The surface at issue on HypA, a hydrogenase maturation factor from Deferribacterales, is formed by a helix near the start of the chain and a strand at its end, lying side by side. The helix mixes isoleucines with polar and acidic side chains, and the strand carries a similar blend.

The target's sequence is: MHEVGIAQNILDIAVESALNNKAEIINKIHVKIGRLAAVENDALLFAFDALKEGTIAANALLKIEDIPIKGRCTDCKHEDFYDEMFFSCKKCGSYKVELLTGEELNITEIEVD

The starting design is a 71-residue minibinder: QLILRIFFFRADGGNTVTLRLTVRRRDGSETRPLRATVDADSLDYYYYDDDISADDAAWLRRIARKYLRLR

The predicted pose of the binder on its target:
Amino acid sequence: MHEVGIAQNILDIAVESALNNKAEIINKIHVKIGRLAAVENDALLFAFDALKEGTIAANALLKIEDIPIKGRCTDCKHEDFYDEMFFSCKKCGSYKVELLTGEELNITEIEVD
Amino acid sequence: QLILRIFFFRADGGNTVTLRLTVRRRDGSETRPLRATVDADSLDYYYYDDDISADDAAWLRRIARKYLRLR
Repeated sequence: MHEVGIAQNILDIAVESALNNKAEIINKIHVKIGRLAAVENDALLFAFDALKEGTIAANALLKIEDIPIKGRCTDCKHEDFYDEMFFSCKKCGSYKVELLTGEELNITEIEVD
Repeated sequence: QLILRIFFFRADGGNTVTLRLTVRRRDGSETRPLRATVDADSLDYYYYDDDISADDAAWLRRIARKYLRLR
């Protein structure tokens, strides 16, 4: 998914939600982005800043929360954080690690007036 | 000032996504949640609370479609 398309979708959701609730301006849009979501934060911010012009989000801040990779070993139940996609349990060495977080790409909050 | 809270819930790692929307007012009160459930693969399945208005249902469908493009 290209960052321009993602930014456009974020903006569309925020604007439609604000208008549906009779708001006149968007001040902030909060998003969670997991490290496995394949999104470059700087590219997303650049695209958002370009696309927001002329909308009720023209002065809005896009606030990104980076979500780490968290996994749970299905053999020993140990939970831990990981830096990359291919990993083994840090406690027992099993490759049977279930992802708990890291794939997020969602809006969580829109602040409006 | 309003705060629009949009929560996305992945149902059991399956093909459905539940969207829950609330509005928090300045005094800390929140509206009753508006809910939609969408099949991420087909985009044909929606679940709404029984007393949802036609306008709110249309809004939730549009938001759910946009959310699925985000993913």

All structures and effects on binding described here come from computation, not from measurement. Edits always refer to the binder, and each mutant is made from, and compared with, the best design so far. At the outset, the model cannot place the binder on the target with confidence.

The mutant V23I/R62W/L70G is predicted to bind more weakly than the starting design. It enlarges a side chain in the binder's second strand, and in its helix swaps a charge for an aromatic ring and a leucine for glycine. Glycine tends to loosen helices, but neither design has a reliable pose from which to read a cause.

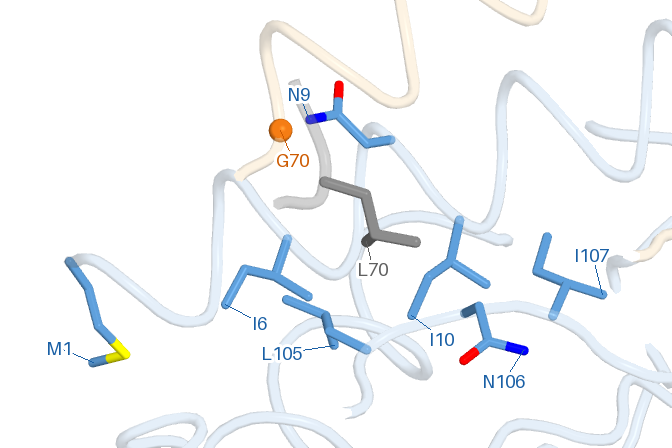
L70G is shown with target residues including I6, N9, I10 and L105, with the old side chain gray, the new one orange and the target's residues blue. Each close-up shows one of several predicted models, with close polar atoms joined by dashes; the description keeps to bonds found in a majority of the models.

With L4H/Y67H/L70K, the binder is predicted to bind worse. Polar side chains replace a leucine in the first strand and a tyrosine and leucine in the helix. The loss of hydrophobic surface may matter, though the placement remains too uncertain to tell.

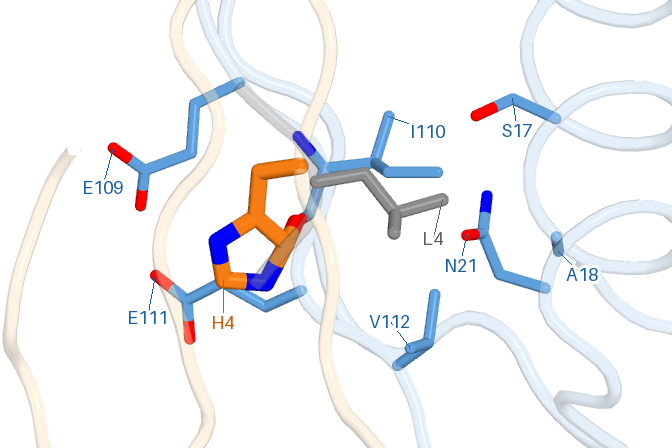
L4H is shown with target residues including S17, N21, I110 and V112.

L2F/F8L/D56E is predicted to be neutral. These conservative edits keep the first strand hydrophobic and the helix position acidic. The binding mode stays unresolved, and the starting design is retained.

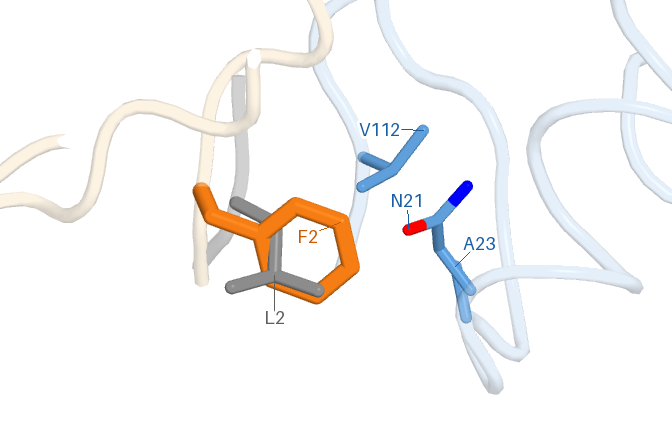
L2F is shown with target N21, A23 and V112.

The mutant L2R/R69A is far more likely to bind, by the model, and becomes the best design so far. A defined pose now appears, with R2 in the binder's first strand grazing target D113 and A69 in its helix grazing target N9. Such light contacts hardly explain so large a gain. Arginine may suit the acidic end of the target chain, or removing the long side chain at 69 may let the helix approach, but the two effects cannot be separated.

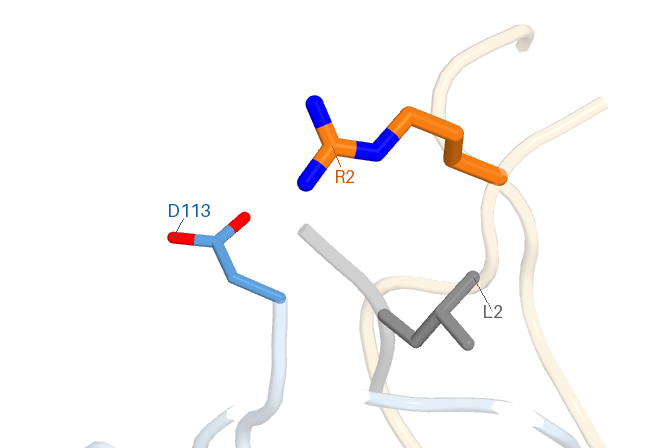
L2R is shown beside target D113, with the old binder laid onto the new pose.

L4I/K66R/L70M is predicted to bind more tightly and is carried forward. The pose shifts, and the binder's first strand slides along the target's: position 4 now pairs its backbone with target I110 instead of V112, which pairs with binder R2. The new I4, a branched residue well suited to strands, packs against target S17, N21 and V112. On the helix, R66 keeps the lysine's salt bridge to target D12 and adds one to E16, while M70 retains the leucine's contact with target N9 but not with I10 or L105. The new strand register is a plausible source of the gain.

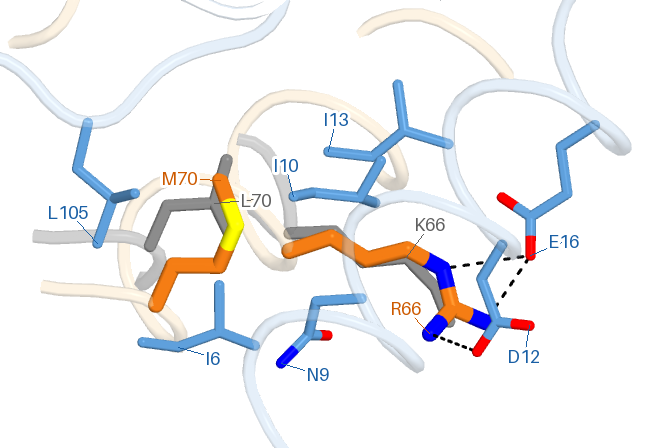
K66R and L70M are shown with target residues including N9, D12, E16 and L105.

The pair D56W/R66Q is predicted to be strongly deleterious. In the binder's helix, D56 had hydrogen-bonded to target N20, whereas tryptophan only brushes N20 and N21. Q66 still lies against target D12 and I13, but trades its salt bridges for a hydrogen bond to E16. Polar contacts suffer at both sites, and either edit could be responsible.

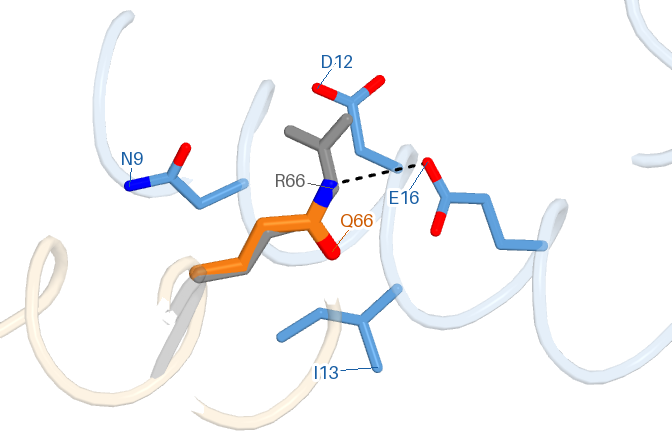
R66Q is shown with target N9, D12, I13 and E16.

I3F/I4W/A69L is predicted to bind much worse. Binder F3 loses the isoleucine's contact with target E109, and L69 finds no lasting partner. W4 moves toward target A23 and D113 and pairs its backbone with V112, while binder positions 2 and 6 lose their pairing with target V112 and T108. The strand has slipped out of register, perhaps because tryptophan is too large for the space that isoleucine occupies.

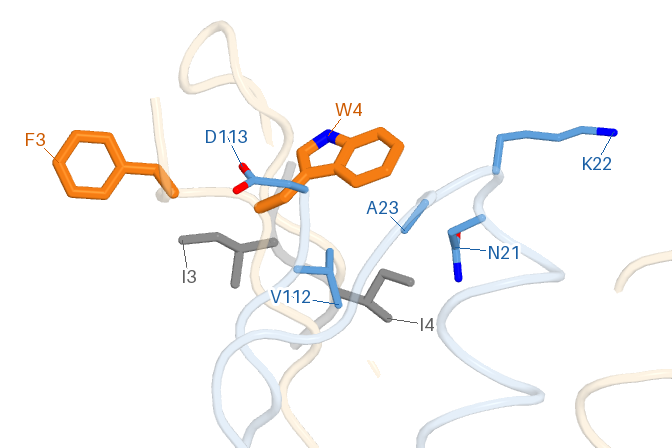
I4W and I3F are shown with target residues including N21, A23, V112 and D113, with the old binder laid onto the new pose.

The single edit Y67W is predicted to be advantageous and is kept. The tyrosine, near the end of the binder's helix, simply rested on target N106. Tryptophan preserves that contact and adds hydrogen bonds to N106 and the backbone of target L105. Binder F8 also gains packing on target I107, although hydrogen bonds from the binder's helix to target S17 and N20 lapse. The gain belongs to this edit, probably because the indole ring offers both a broad face and a well-placed hydrogen-bond donor.

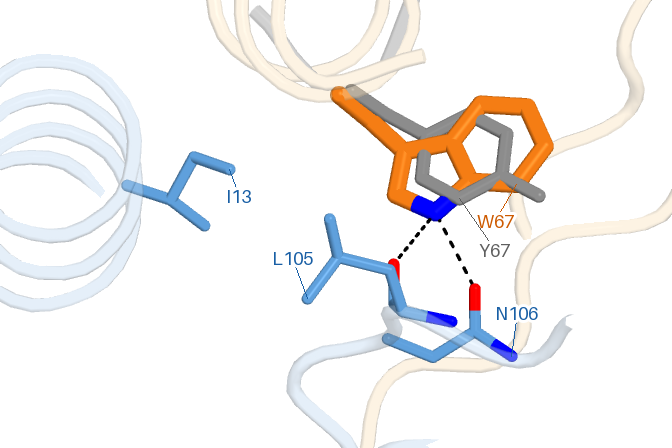
Y67W is shown with target I13, L105 and N106.

For I3F/I6R/R71M, the model makes binding far less likely. It can no longer settle on a pose. Previously binder I3 lay against target E109, binder I6 paired its backbone with target T108, and the terminal R71 hydrogen-bonded to the backbone of target E103. Arginine at 6 would bring a charge close to the target's isoleucines, a likely liability, though I3F has now featured twice in a large predicted loss.

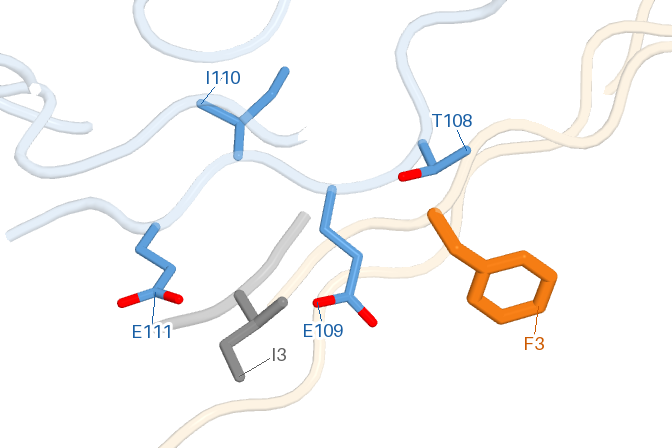
I3F is shown with target T108, E109, I110 and E111, with the mutant laid onto the earlier design's pose.

R2M/R66N is predicted to bind more weakly. M2 keeps the backbone pairing with target V112 and packs on N21 and A23, but cannot reproduce the arginine's hydrogen bonds to the backbone of target N21 and K22. The shorter N66 touches only target I13, giving up a hydrogen bond to N9 and the salt bridge to D12. Asparagine is also a poor helix former, which may add to the cost.

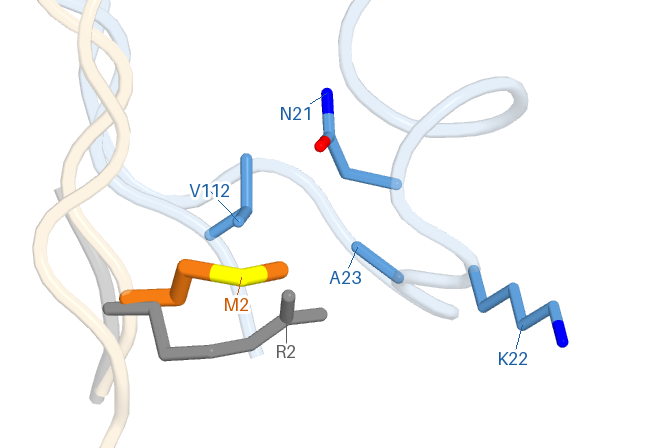
R2M is shown with target N21, K22, A23 and V112.

The edits I6S/W67M/A69K are predicted to be severely damaging. No dependable pose survives. Serine removes hydrophobic bulk from the binder's paired strand, methionine cannot stand in for tryptophan's hydrogen bonding at target L105 and N106, and lysine restores a long, positive side chain near target N9. Any of these could contribute.

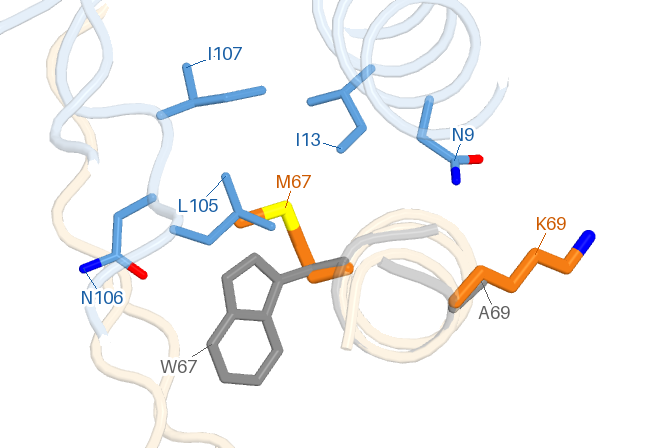
W67M and A69K are shown with target residues including N9, L105 and N106.

F8S alone is predicted to bind far worse. The phenylalanine, in the binder's first strand, packed against target I107, whereas serine only skims N106. The effect spreads along the strand, as binder I4 loses packing on target A18 and I110, and R2 on V112. A large hydrophobic residue at 8 therefore seems to help seat the whole strand, and perhaps supports the binder's own fold.

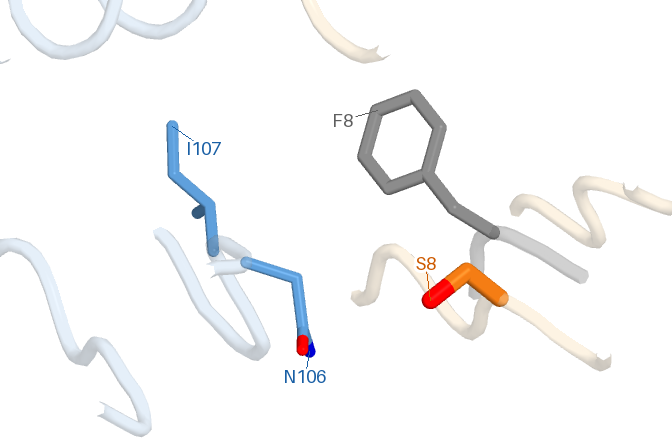
F8S is shown with target N106 and I107.

Q1R/R2Y/R66P is much less likely to bind, by the model. The contacts look respectable: binder R1 gains a salt bridge to target E111, and Y2 still pairs with V112 and hydrogen-bonds to the backbone of target N21. P66, however, gives up the hydrogen bond to target N9 and the salt bridge to D12. Proline also lacks the backbone NH that a helix needs, so distortion beside binder W67 is a reasonable suspicion.

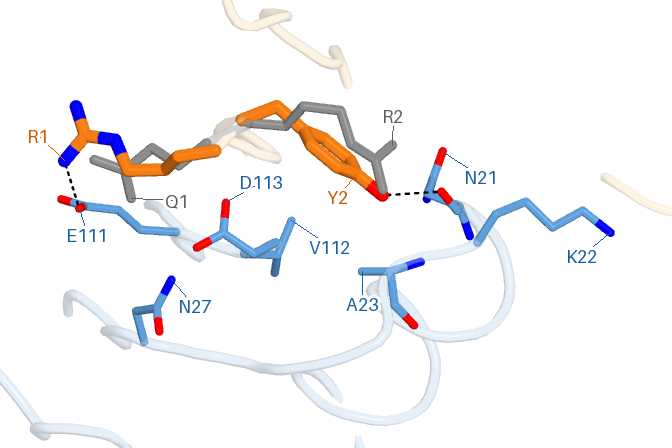
R2Y and Q1R are shown with target residues including N21, A23, E111 and D113.

The combination F8D/M70V is predicted to be highly deleterious. The model loses confidence in the placement altogether. Aspartate puts a charge where binder F8 met target I107, and valine is shorter and less suited to a helix than M70, which reached target I6, N9 and L105. Given the result for F8S, the first edit might suffice to explain this.

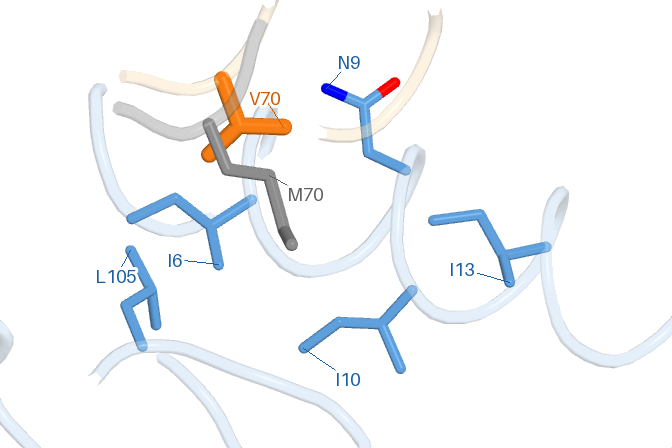
M70V is shown with target I6, N9, I10, I13 and L105.

R2S/R5H is predicted to bind much more weakly. S2 retains only the backbone pairing with target V112, losing the packing there and the hydrogen bonds to target N21 and K22. H5 replaces a salt bridge to target E109 with a hydrogen bond. The backbones still pair, which suggests that they need support from the side chains.

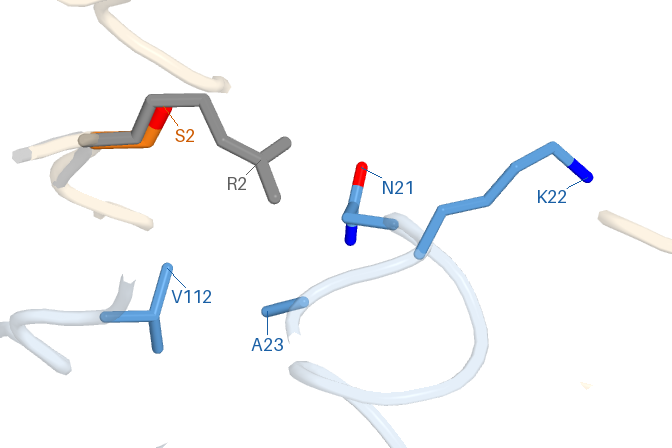
R2S is shown with target N21, K22, A23 and V112.

The mutant I6L/W59F is predicted to bind better and is adopted. Binder L6 keeps the backbone pairing with target T108 and adds packing on I107, a contact that binder F8 now relinquishes. In the helix, F59 covers target E16, S17 and N20 just as tryptophan did, while binder D56 regains its hydrogen bond to N20 and R66 its salt bridge to E16. Both edits remain hydrophobic, so a better fit of shape is the likely explanation.

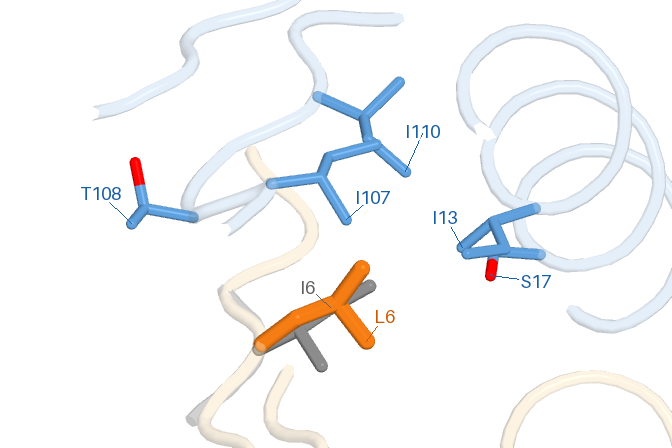
I6L is shown with target I13, S17, I107, T108 and I110.

Y45M/R66A/R71Q is predicted to be beneficial and becomes the best design so far. Position 45, in the binder's fourth strand, has no persistent target contact before or after, and Q71 keeps the arginine's hydrogen bond to the backbone of target L105. A66 abandons the salt bridges to target D12 and E16 and touches only I13. Meanwhile binder L6, W67 and M70 gain packing on target T108, N106 and L105, respectively. A small, helix-favoring residue may let these neighbors settle closer. Whichever edit deserves the credit, the salt bridges from 66 prove dispensable in the model.

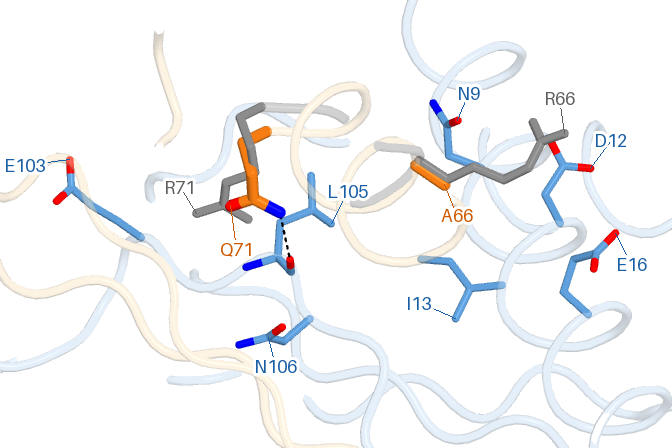
R66A and R71Q are shown with target residues including D12, I13, E16 and L105.

With R2L/F59M, predicted binding is about the same, and the edits are not kept. L2 loses the hydrogen bond to the backbone of target N21 but, unlike serine earlier, still packs on V112. M59 covers the same target residues as phenylalanine, E16, S17 and N20. Unless the edits offset each other, neither a charge at 2 nor a ring at 59 is essential here.

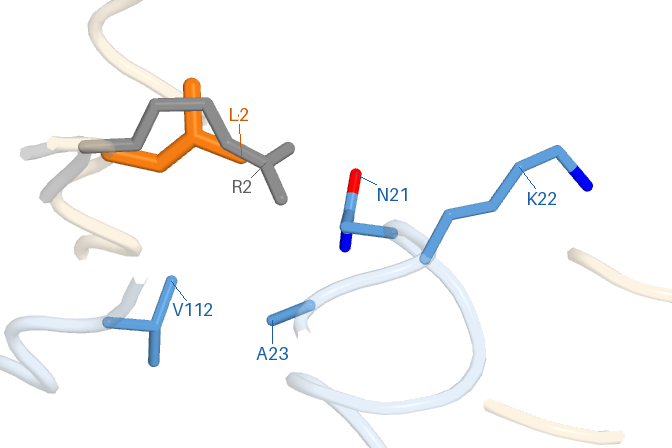
R2L is shown with target N21, K22, A23 and V112.

R26I/F59T/A66Q is predicted to be tolerated but brings no gain, so the best design so far stands. In a binder loop, I26 loses the arginine's faint contact with target D113. T59 gives up packing on target S17 but hydrogen-bonds to E16 and N20, and Q66 adds a hydrogen bond to target N9. Binder L6 loses packing on target T108 and I110, which may cancel these polar gains.

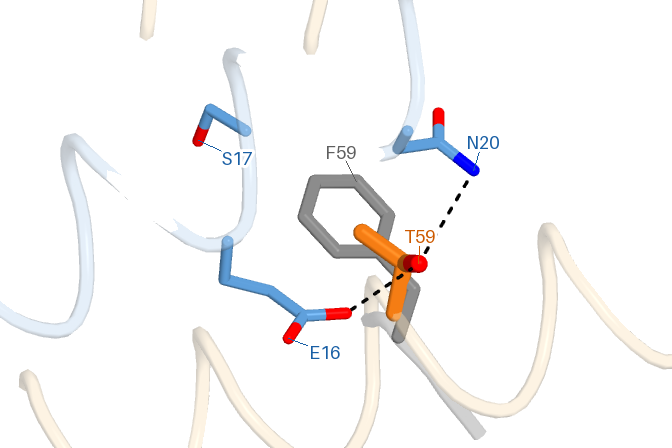
F59T is shown with target E16, S17 and N20.

The best design overall is thus the Y45M/R66A/R71Q mutant, which also carries L2R, L4I, I6L, W59F, Y67W, R69A and L70M. It has a confidently modelled interface and is predicted to bind far better than the starting design.

Its sequence is: QRIIRLFFFRADGGNTVTLRLTVRRRDGSETRPLRATVDADSLDMYYYDDDISADDAAFLRRIARAWLAMQ

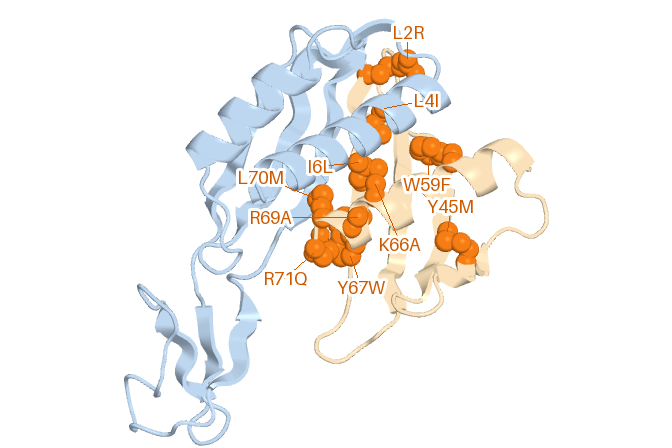
The whole final complex is shown with the target pale blue, the binder pale orange and the side chains that differ from the start as orange spheres.

For this target, the predictions favor a binder that pairs a strand with the target's last strand and lays a helix against its first helix. Binder positions 2, 4 and 6 should pair with target V112, I110 and T108. Position 2 does well with arginine, or leucine in the later background; 4 and 6 suit aliphatic side chains such as isoleucine and leucine; and 8 needs a large hydrophobic residue such as phenylalanine. On the strand's other face, I3 and R5 meet target E109.

On the binder's helix, the predictions favor tryptophan at 67 against target N106, with M70 covering target I6, I10 and L105 and small residues at 66 and 69. Position 59 accepts varied chemistry over target E16 and N20, while binder D56 and R62 supply polar partners for N20 and E16, respectively. The clearest thing to avoid is a small polar residue at 8. Charged or polar residues at 6, aromatic bulk at 3 and 4, serine at 2, and proline or glycine in the helix are also suspect, though each was tried only alongside other edits. Overall, a well-registered strand and close packing appear to count for more than additional salt bridges.